Student: The target is a family 28 glycosyl transferase from Bacteroidota, possibly just one domain of it: MIFVTVGSQLPFDRFIQAFDELAPELPASQEVIAQVFDMKYEPKHIKTLEYINPGNFKEYISNADLVVSHAGTGTIISVSQLNKPLIVFPRLGELRETRNNHQVDTCLMLEKTCGLQVAYNAAQLKEKIFDFLCGRLPVMEQIPAHASPELLHSLRSFINTGKNLAVGH

The starting binder is an antibody Fv: VH: QVQLVQSGGGVVQPGRSLKLSCLASGYNIYNKSMNWVKQRPGRGLEWIGRISSSPSSPHYNQDFKDRFTISRDKSKNTLYLQMNSLRPEDTAVYYCARLPIGKHDDWGQGTLVTVSS VL: DIQMTQSPSTLSASVGDRVTITCKASENVQFFLSWYQQKPGKAPKLLIYGSDKLDTGVPSRFSGSGSGTDFTLTISSLQPDDFATYYCGQAWSNEYTFGQGTKVEVK

Predicted complex (target, then binder):
Amino acid sequence: MIFVTVGSQLPFDRFIQAFDELAPELPASQEVIAQVFDMKYEPKHIKTLEYINPGNFKEYISNADLVVSHAGTGTIISVSQLNKPLIVFPRLGELRETRNNHQVDTCLMLEKTCGLQVAYNAAQLKEKIFDFLCGRLPVMEQIPAHASPELLHSLRSFINTGKNLAVGH
Amino acid sequence: QVQLVQSGGGVVQPGRSLKLSCLASGYNIYNKSMNWVKQRPGRGLEWIGRISSSPSSPHYNQDFKDRFTISRDKSKNTLYLQMNSLRPEDTAVYYCARLPIGKHDDWGQGTLVTVSS
Amino acid sequence: DIQMTQSPSTLSASVGDRVTITCKASENVQFFLSWYQQKPGKAPKLLIYGSDKLDTGVPSRFSGSGSGTDFTLTISSLQPDDFATYYCGQAWSNEYTFGQGTKVEVK
């Protein structure tokens, strides 16, 4: 199962639409479960869940074969600690999906330092999904408990921006 | 260590029902696509159907759709195959399996069902 | 549904032989094809997934190739443990379908 999540605070219709348009190019038996928030886009192919309690959210991540996520720090840390394949699709400040490009900057940093797999558009998302299906998608390095002060500061700033991702509703 | 342990087979008369079980360990089956596969003696593999992870939505081969039902019990981490109105041609080994789209594959040991007239 | 046709149905070979088995799909399955080995009284064992990827622990004498509709399993130098029945299976469509099998037996 591929678990797709947009977090619990902001809609991310561009991301869900990109995945939904990709879905007909996946094997019919490939399960996709997408957690969405306040979505106005109407999916044609994928199944969506509006609400997942925090206990079930951790369970979805733990049991997923692949996690495909917005650039939520809590999700990135949790998935890295499980050595699970992860693709991240950041919100863009220029599209008013968030207030700034902080998600993009953090993705560029983690891509370079930890091997985070990042898709900045729909075409890159498709490429990385097919890399996963072929067994070629790299798994990012675990974020160590004693990460550098600079990395911890970046992750803390990132957490403060997206801190409600898996918090109980 | 993923394991699928099967039970519930045996000898039954035509027209009777039987429920096969497949106990999973090492992962939660309700988050995986799970399948049943039939193999008649000396014959090839025949896919019976699948139950998707969430929502649980079974999909069947047309040949089995009306007589066979796939279900699961989350609390017991167990997959089931309910077989109704059994016929002599249902005599087979039945496998539960996680079938690969990519890298992941797991098979139970198989359960023999014999329908004798 | 997508029909899978294997050739040959039976193959006689000796230890050390190069063995080639083909699988043809009735429709394009891209690279979503797997190869299985089955011995009598045992469950099928995955050998190859994604057309050409070896499963963990499978000997390197096994290889897969192809995409779309035409696929090949090759055993470069047959070993005594390789006498078995081989199946292809496609995961592209909503119904998982298997080839009819190829029995590899002692010449």
């Amino acid at each position: 199962m591929i678990f797709v999540t947009v977090g619990s605070q902001l809609p991310f219709d561009r991301f869900i639409q990109a995945f939904d348009e990709l879905a007909p190019e996946l094997p019919a038996s490939q399960e996709v479960i997408a957690q969405v928030f306040d979505m106005k886009y109407e999916p044609k192919h994928i199944k969506t869940l509006e609400y997942i309690n925090p206990g079930n959210f951790k369970e979805y991540i733990s049991n997923a074969d692949l996690v495909v996520s917005h650039a939520g720090t809590g999700t990135i840390i949790s998935v890295s600690q499980l050595n699970k394949p992860l693709i991240v699709f950041p919100r863009l400040g220029e599209l008013r999906e968030t207030r700034n490009n902080h998600q993009v900057d953090t993705c560029l940093m983690l891509e370079k330092t930890c091997g985070l797999q990042v898709a900045y558009n729909a075409a890159q998302l498709k490429e990385k999904i097919f890399d996963f299906l072929c067994g070629r998608l790299p798994v990012m390095e675990q974020i160590p408990a004693h990460a550098s002060p600079e990395l911890l500061h970046s992750l803390r700033s990132f957490i403060n921006t997206g801190k409600n991702l898996a918090v109980g509703h | 260590q993923v394991q699928l342990v099967q039970s519930g087979g045996g000898v039954v008369q035509p027209g009777r029902s039987l429920k096969l079980s497949c106990l999973a360990s090492g992962y939660n089956i309700y988050n995986k696509s799970m399948n049943w596969v039939k193999q008649r003696p000396g014959r090839g593999l025949e896919w019976i159907g699948r139950i998707s992870s969430s929502p649980s939505s079974p999909h069947y081969n047309q040949d089995f759709k009306d007589r066979f039902t796939i279900s699961r019990d989350k609390s017991k981490n167990t997959l089931y195959l309910q077989m109704n109105s059994l016929r002599p041609e249902d005599t087979a080994v039945y496998y539960c399996a996680r079938l690969p789209i990519g890298k992941h594959d797991d098979w139970g040991q198989g359960t023999l069902v014999t329908v004798s007239s | 549904d997508i029909q899978m046709t294997q050739s040959p149905s039976t193959l006689s070979a000796s230890v050390g032989d190069r063995v080639t088995i083909t699988c043809k799909a009735s429709e394009n399955v891209q690279f979503f094809l797997s190869w299985y080995q089955q011995k009598p009284g045992k469950a099928p064992k995955l050998l190859i997934y994604g057309s050409d990827k070896l499963d963990t622990g499978v000997p390197s004498r096994f290889s897969g190739s192809g995409s779309g509709t035409d696929f090949t399993l090759t055993i470069s130098s047959l070993q005594p443990d390789d006498f078995a029945t081989y199946y292809c299976g496609q995961a592209w469509s909503n119904e998982y379908t298997f080839g009819q099998g190829t029995k590899v037996e002692v010449k």

Where does it sit?

Tutor: On the target's E25–I33 stretch, flanked by K47 and E59–D65 on one side and F130–G135 on the other. HC and LC mark the binder's heavy and light chains, numbered sequentially; unmarked residues are the target's. Every structure is modelled, and each verdict on binding rests on a predicted score for the interface, not a measurement.

Student: Take HC R50Q, S53R, P55Q and S57E, all in CDR-H2. HC R50 rests on S29, HC S53 hydrogen-bonds to E31, HC P55 lies against K47, and HC S57 has no regular partner.

Tutor: This mutant is inferior by the score. The model cannot place it reliably, so there are no new contacts to interpret. The start remains the parent sequence, our best design so far.

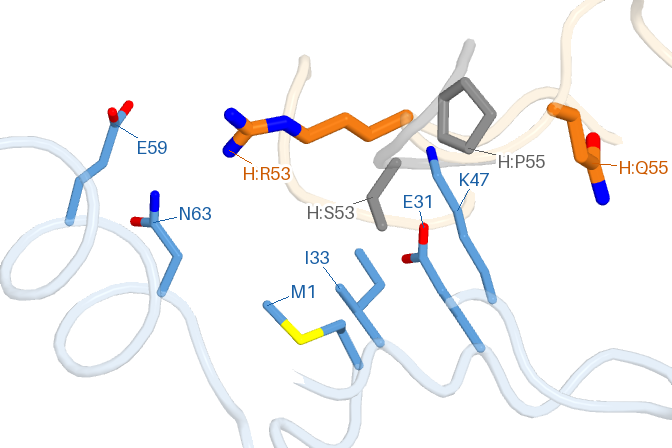
HC S53R and P55Q near E31, I33 and K47, with old side chains gray, new ones orange and target residues blue. Each close-up shows one of several predicted models, with close polar atoms joined by dashes; a bond that most other predictions lack is treated as absent in the text.

Student: What about HC N31F with LC K53M? The asparagine in CDR-H1 touches N63, and the lysine in CDR-L2 lies against R136.

Tutor: Expect a much stronger binder; both edits enter the parent sequence. HC F31 spreads over M1, E59, Y60 and N63, while LC M53 just grazes C134, G135 and R136. The ring probably buries more surface, and removing the lysine may relieve repulsion between two positive charges. Either could drive the gain.

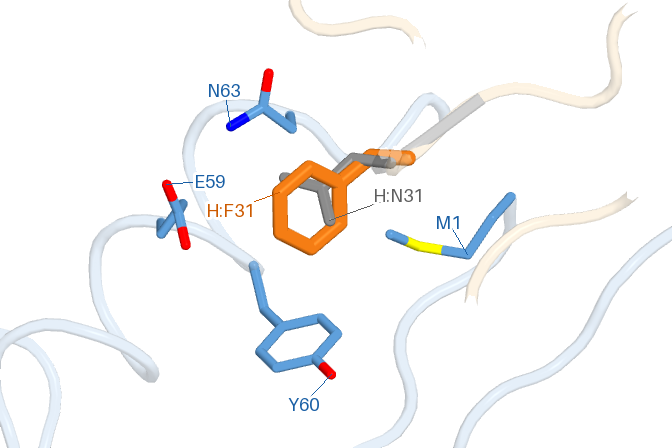
HC N31F beside M1, E59, Y60 and N63.

Student: Next come HC S54T and I101A with LC F31Y and Y49M. HC I101, in CDR-H3, covers P27, S29 and Q30, and LC F31 meets F130 and C134. HC S54 brushes E31 and I33, and the framework's LC Y49 brushes G135.

Tutor: The set is predicted to be very harmful. HC A101 and T54 make only faint contacts, both LC replacements disengage, and HC R98 loses its salt bridge to D65. Alanine is plausibly too small to fill the isoleucine's space.

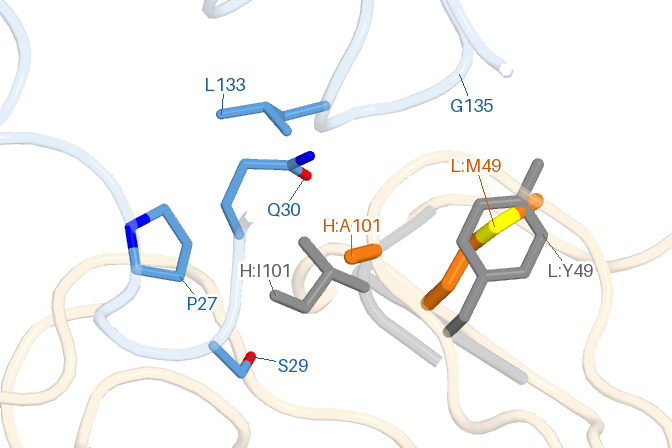
HC I101A and LC Y49M near P27, S29, Q30, L133 and G135.

Student: And HC R50S and R98K with LC F31L? The arginines meet S29 and D65 respectively, and the phenylalanine meets F130 and C134.

Tutor: That gives a weaker binder in the prediction. HC S50 lets go of S29, HC K98 hardly reaches D65, and LC L31 keeps only C134. Lysine preserves the charge, but perhaps not arginine's reach and hydrogen-bond geometry.

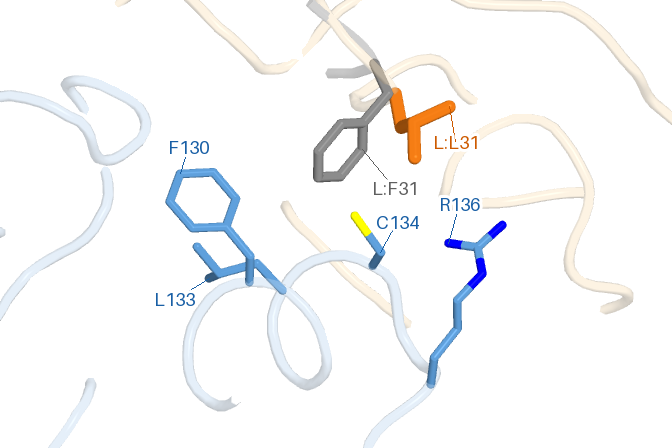
LC F31L beside F130, L133, C134 and R136.

Student: Suppose we combine HC R50K, at the S29 contact, with LC F32Y, where the CDR-L1 ring sits on P27, F130 and L133.

Tutor: By the score, it is far inferior. HC K50 only skims S29, and LC Y32 keeps P27 and L133 but loses F130. A hydroxyl may fit poorly in this nonpolar patch, though the lysine could share the blame.

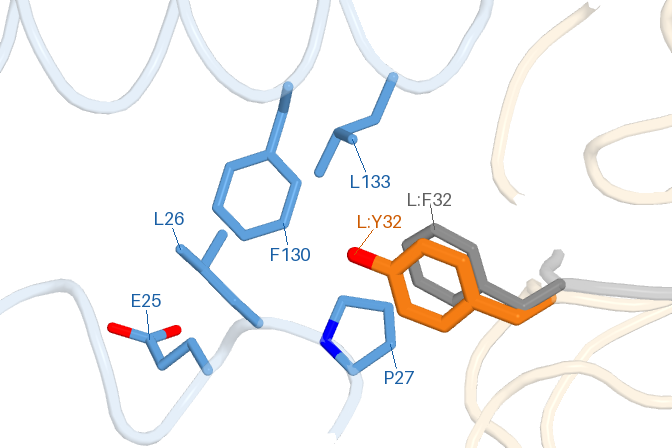
LC F32Y near P27, F130 and L133.

Student: How about HC F31L and LC F32V? The HC ring covers M1, E59, Y60 and N63, and the LC ring covers P27, F130 and L133.

Tutor: A much weaker binder is expected. HC L31 loses M1, and LC V32 retains just a trace of contact with P27. Salt bridges from HC K32 to D65 and HC K74 to E59 also vanish. Hydrophobicity alone seems insufficient without the rings' breadth.

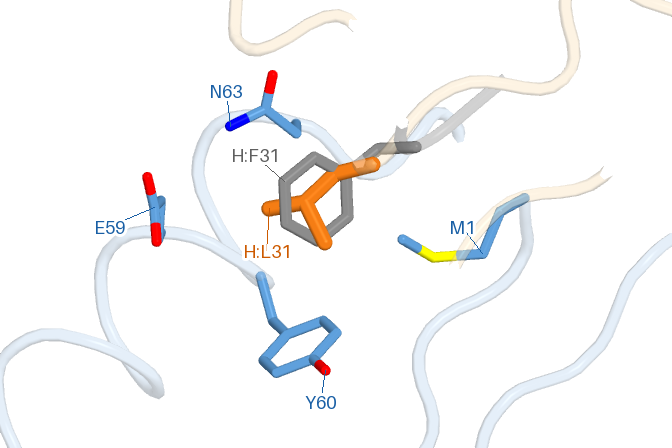
HC F31L beside M1, E59, Y60 and N63.

Student: Now HC S53A and P55D with LC M53T. The serine hydrogen-bonds to E31 through backbone and side chain. The proline is only loosely against K47, as is the methionine against C134, G135 and R136.

Tutor: These are predicted to be helpful, and all three join the parent sequence. HC A53 keeps the backbone bond, HC D55 forms a salt bridge with K47, and LC T53 hydrogen-bonds to the backbone of C134. HC S54 also gains contacts with E31 and I33. Matched polar partners probably outweigh the lost serine hydroxyl.

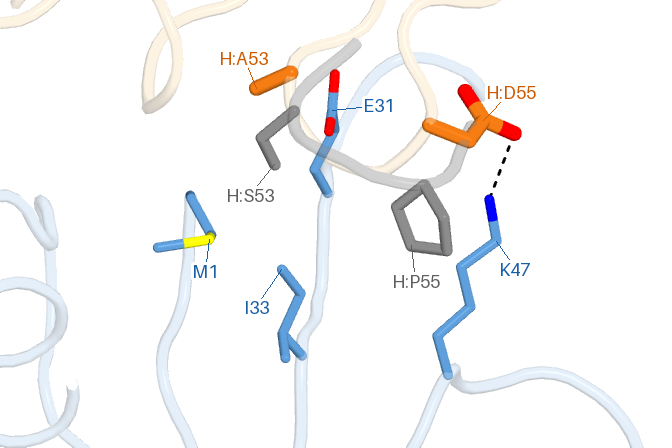
HC S53A and P55D near E31, I33 and K47.

Student: What if HC R50L and D55Y replace the residues facing S29 and K47?

Tutor: The mutant is inferior by the score. HC L50 scarcely meets S29, and HC Y55 finds no lasting partner. Losing the arginine's reach, the charge pair or both could explain it.

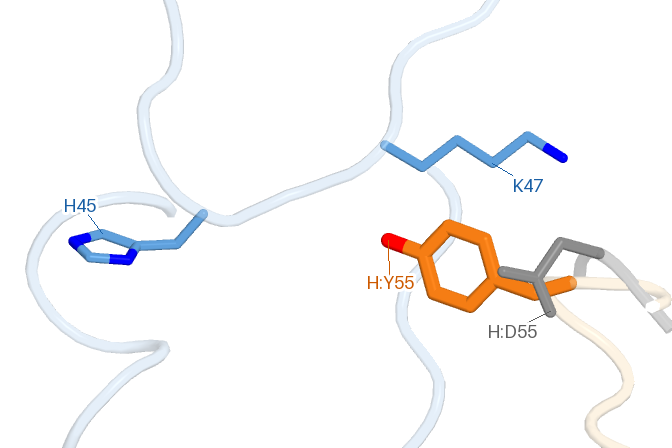
HC D55Y near H45 and K47.

Student: Consider HC S54V and I101T with LC A91S. HC S54 bonds to E31 and touches I33, HC I101 covers P27, S29 and Q30, and LC A91 grazes P27 and S29.

Tutor: They are predicted to be harmless, but with no gain they are not kept. HC V54 retains the backbone bond to E31 and reaches K47. HC T101 loses P27 but hydrogen-bonds to Q30, and LC S91 still only grazes. The exchanges may simply balance.

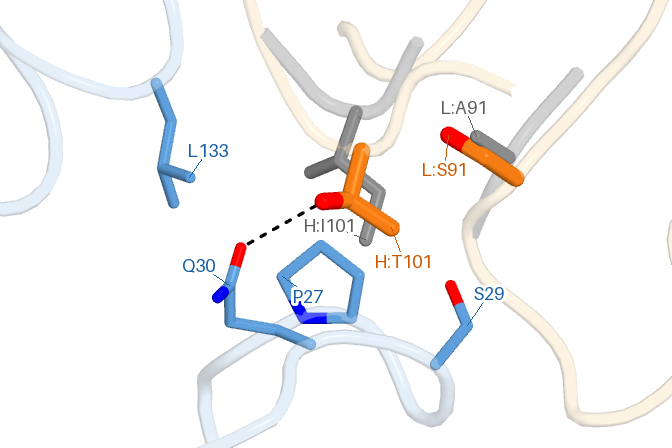
HC I101T and LC A91S near P27, S29, Q30 and L133.

Student: Then HC S33Q, L99F and H104L with LC N94L? HC S33 hydrogen-bonds to E31, LC N94 brushes A28, and the other two make no consistent contact.

Tutor: The score is about level, so the parent sequence stays. HC Q33 bonds to the backbone of S29, LC L94 settles on A28, HC F99 skims S29, and HC L104 remains unengaged. HC I101 shifts toward D65, F132 and L133, and HC R98 loses D65, perhaps cancelling any benefit.

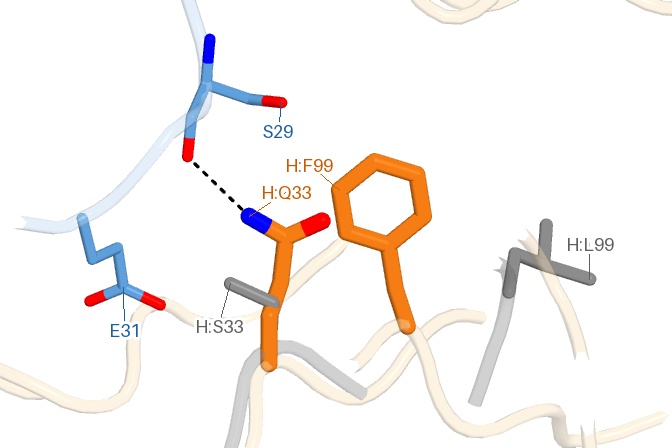
HC S33Q and L99F near S29 and E31.

Student: Try HC K32N and LC W92D. The lysine bonds to the backbone of N63 and pairs with D65. The tryptophan, in CDR-L3, lies across E25, L26 and P27, with a backbone bond to A28.

Tutor: This pair is predicted to be harmful. LC D92 keeps only the backbone bond, HC N32 hardly touches D65, and HC R98 loses its salt bridge. Swapping a broad ring for an acid near E25 is a likely cost, though it is not tested alone.

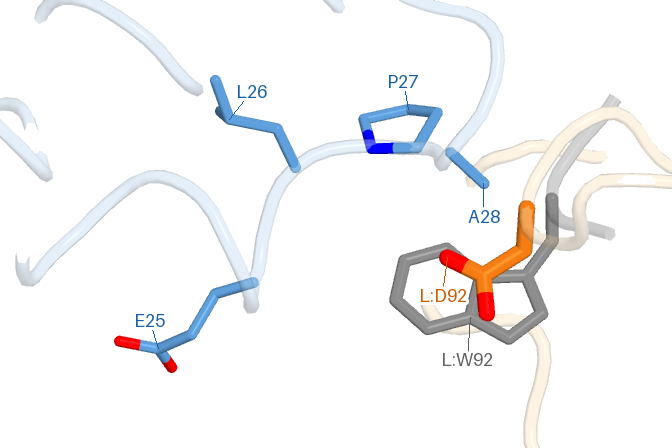
LC W92D beside E25, L26, P27 and A28.

Student: What of HC H104N with LC F32W and Y49D? The histidine has no stable contact, the phenylalanine sits on P27 and L133, and the tyrosine on G135.

Tutor: The result is expected to be a far weaker binder. LC W32 actually adds F130, but LC D49 leaves G135 and HC N104 stays free. LC D52 loses its salt bridge with R136, and LC T53 its bond to C134. The larger ring or the new charge may dislodge CDR-L2.

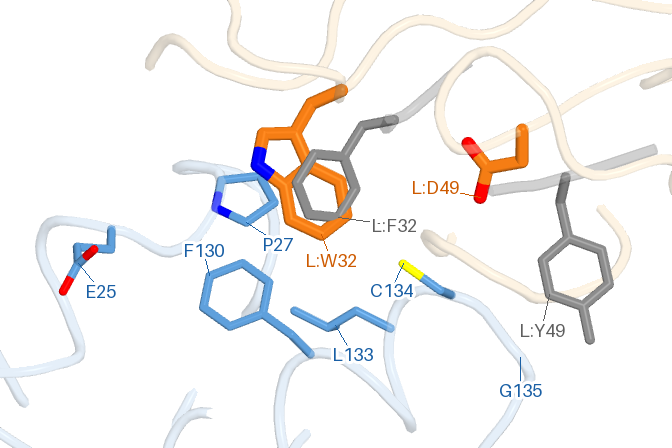
LC F32W and Y49D near P27, F130, L133, C134 and G135.

Student: How do HC S33Q and I101V fare with LC N94L? The old residues meet E31, the P27/S29/Q30 patch and, lightly, A28.

Tutor: They come out harmless in the prediction, leaving the parent sequence unchanged. HC Q33 bonds to both E31 and the backbone of S29, HC V101 rests on P27 and L133, and LC L94 on A28. Valine, like threonine, shares isoleucine's branching near the backbone, which may be why both seem tolerated.

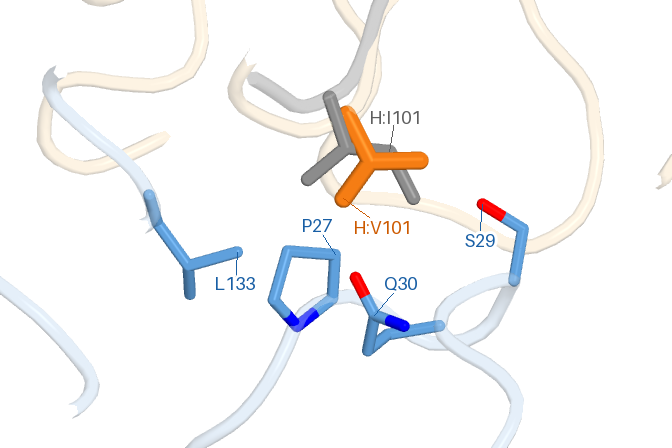
HC I101V near P27, S29, Q30 and L133.

Student: And HC D55Y and I101L with LC T53S? That alters the K47 salt bridge, the same patch, and the bond to C134.

Tutor: Predicted binding is weaker. LC S53 preserves its bond, but HC Y55 merely brushes E31 and HC L101 keeps only S29. The missing charge pair or leucine's different branching could be responsible.

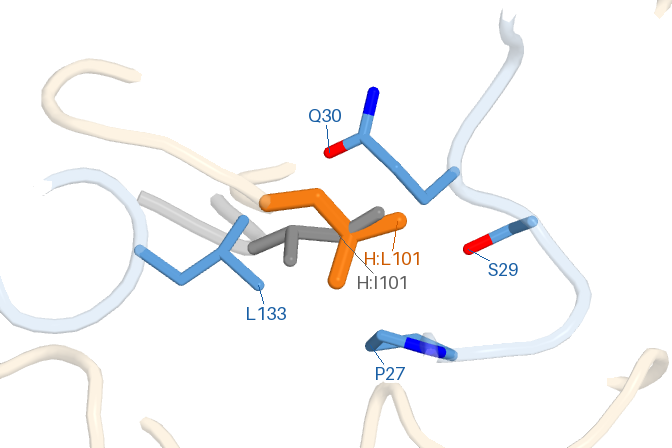
HC I101L near P27, S29, Q30 and L133.

Student: Take HC S54G with LC F31Y and D52T. The serine meets E31 and I33, the phenylalanine F130 and C134, and the aspartate pairs with R136.

Tutor: The score hardly moves, and the edits are not adopted. All three contacts fade, while HC S52 picks up E31 and HC A53 picks up M1. Those gains might compensate, but the contacts do not really explain the tie.

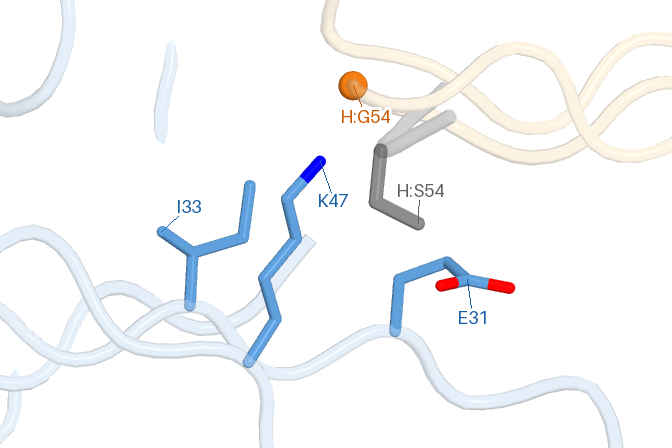
HC S54G near E31, I33 and K47.

Student: What happens with HC F31N, K32R and R50K? The ring covers M1, E59, Y60 and N63, the lysine holds N63 and D65, and the arginine touches S29.

Tutor: The combination is predicted to be severely harmful. No dependable bound structure emerges, so the cause is uncertain, although the other mutants replacing HC F31 or R50 also fall behind.

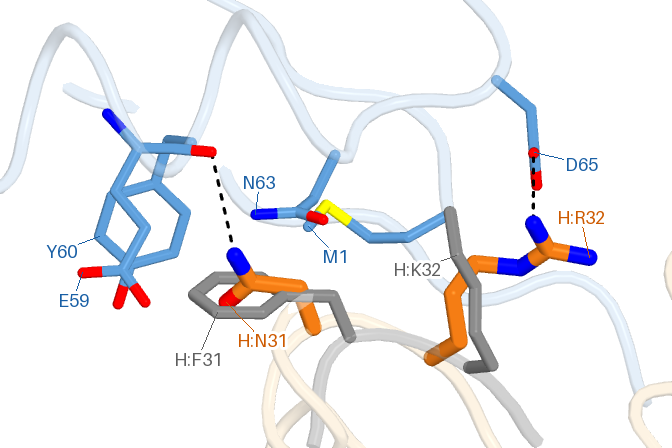
HC F31N and K32R near M1, E59, Y60, N63 and D65.

Student: Now HC K32Q, S33Q and S54V with LC A91S. HC K32 holds N63 and D65, both serines bond to E31, HC S54 also touches I33, and the alanine grazes P27 and S29.

Tutor: This mutant is superior by the score, and all four edits are kept. HC Q32 bonds to the backbone and side chain of N63, while HC K103 takes up a salt bridge with D65. HC Q33 bonds to S29 and E31, HC V54 lies on E31, I33 and K47, and LC S91 changes little. The richer hydrogen bonding probably helps. Only HC K32Q is absent from the earlier ties, but it may depend on its companions.

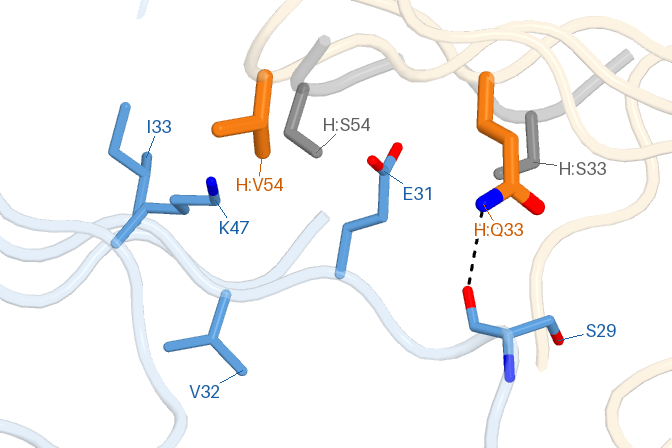
HC S54V and S33Q near S29, E31, V32, I33 and K47.

Student: Which design is best overall?

Tutor: That one, far superior to the start by the score, with a confidently modelled interface: VH: QVQLVQSGGGVVQPGRSLKLSCLASGYNIYFQQMNWVKQRPGRGLEWIGRISAVDSSPHYNQDFKDRFTISRDKSKNTLYLQMNSLRPEDTAVYYCARLPIGKHDDWGQGTLVTVSS VL: DIQMTQSPSTLSASVGDRVTITCKASENVQFFLSWYQQKPGKAPKLLIYGSDTLDTGVPSRFSGSGSGTDFTLTISSLQPDDFATYYCGQSWSNEYTFGQGTKVEVK

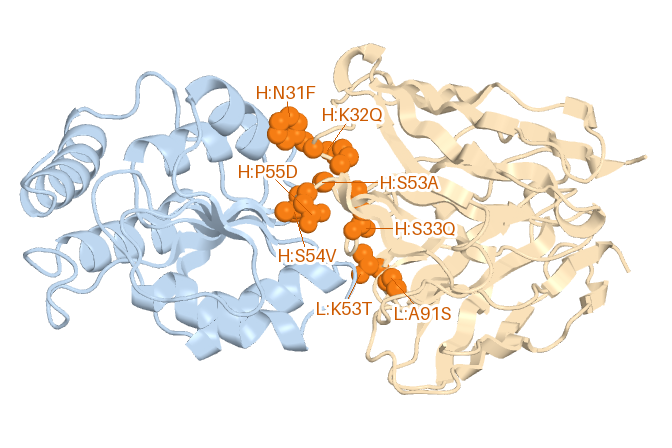
The final complex, with the target pale blue, the binder pale orange and side chains that differ from the start as orange spheres.

Student: So what does this target want?

Tutor: The predictions favor broad rings on its nonpolar surfaces: HC F31 by Y60, LC F32 on P27, F130 and L133, and LC W92 along E25–P27. Between them, HC 101 suits isoleucine or a similarly branched residue.

Around these, they favor matched polar groups: glutamines at HC 32 and 33 for N63, S29 and E31, HC R98 and K103 for D65, HC R50 by S29, and a small hydroxyl at LC 53 for the backbone of C134. Aspartate at HC 55 appears preferable to tyrosine, although its K47 salt bridge is not among the final design's contacts.

They argue against shrinking those three rings, changing LC F32 even to another aromatic, replacing HC R50, putting alanine at HC 101, or placing a positive charge beside R136. Since every mutant combines edits, each single-position preference remains an inference.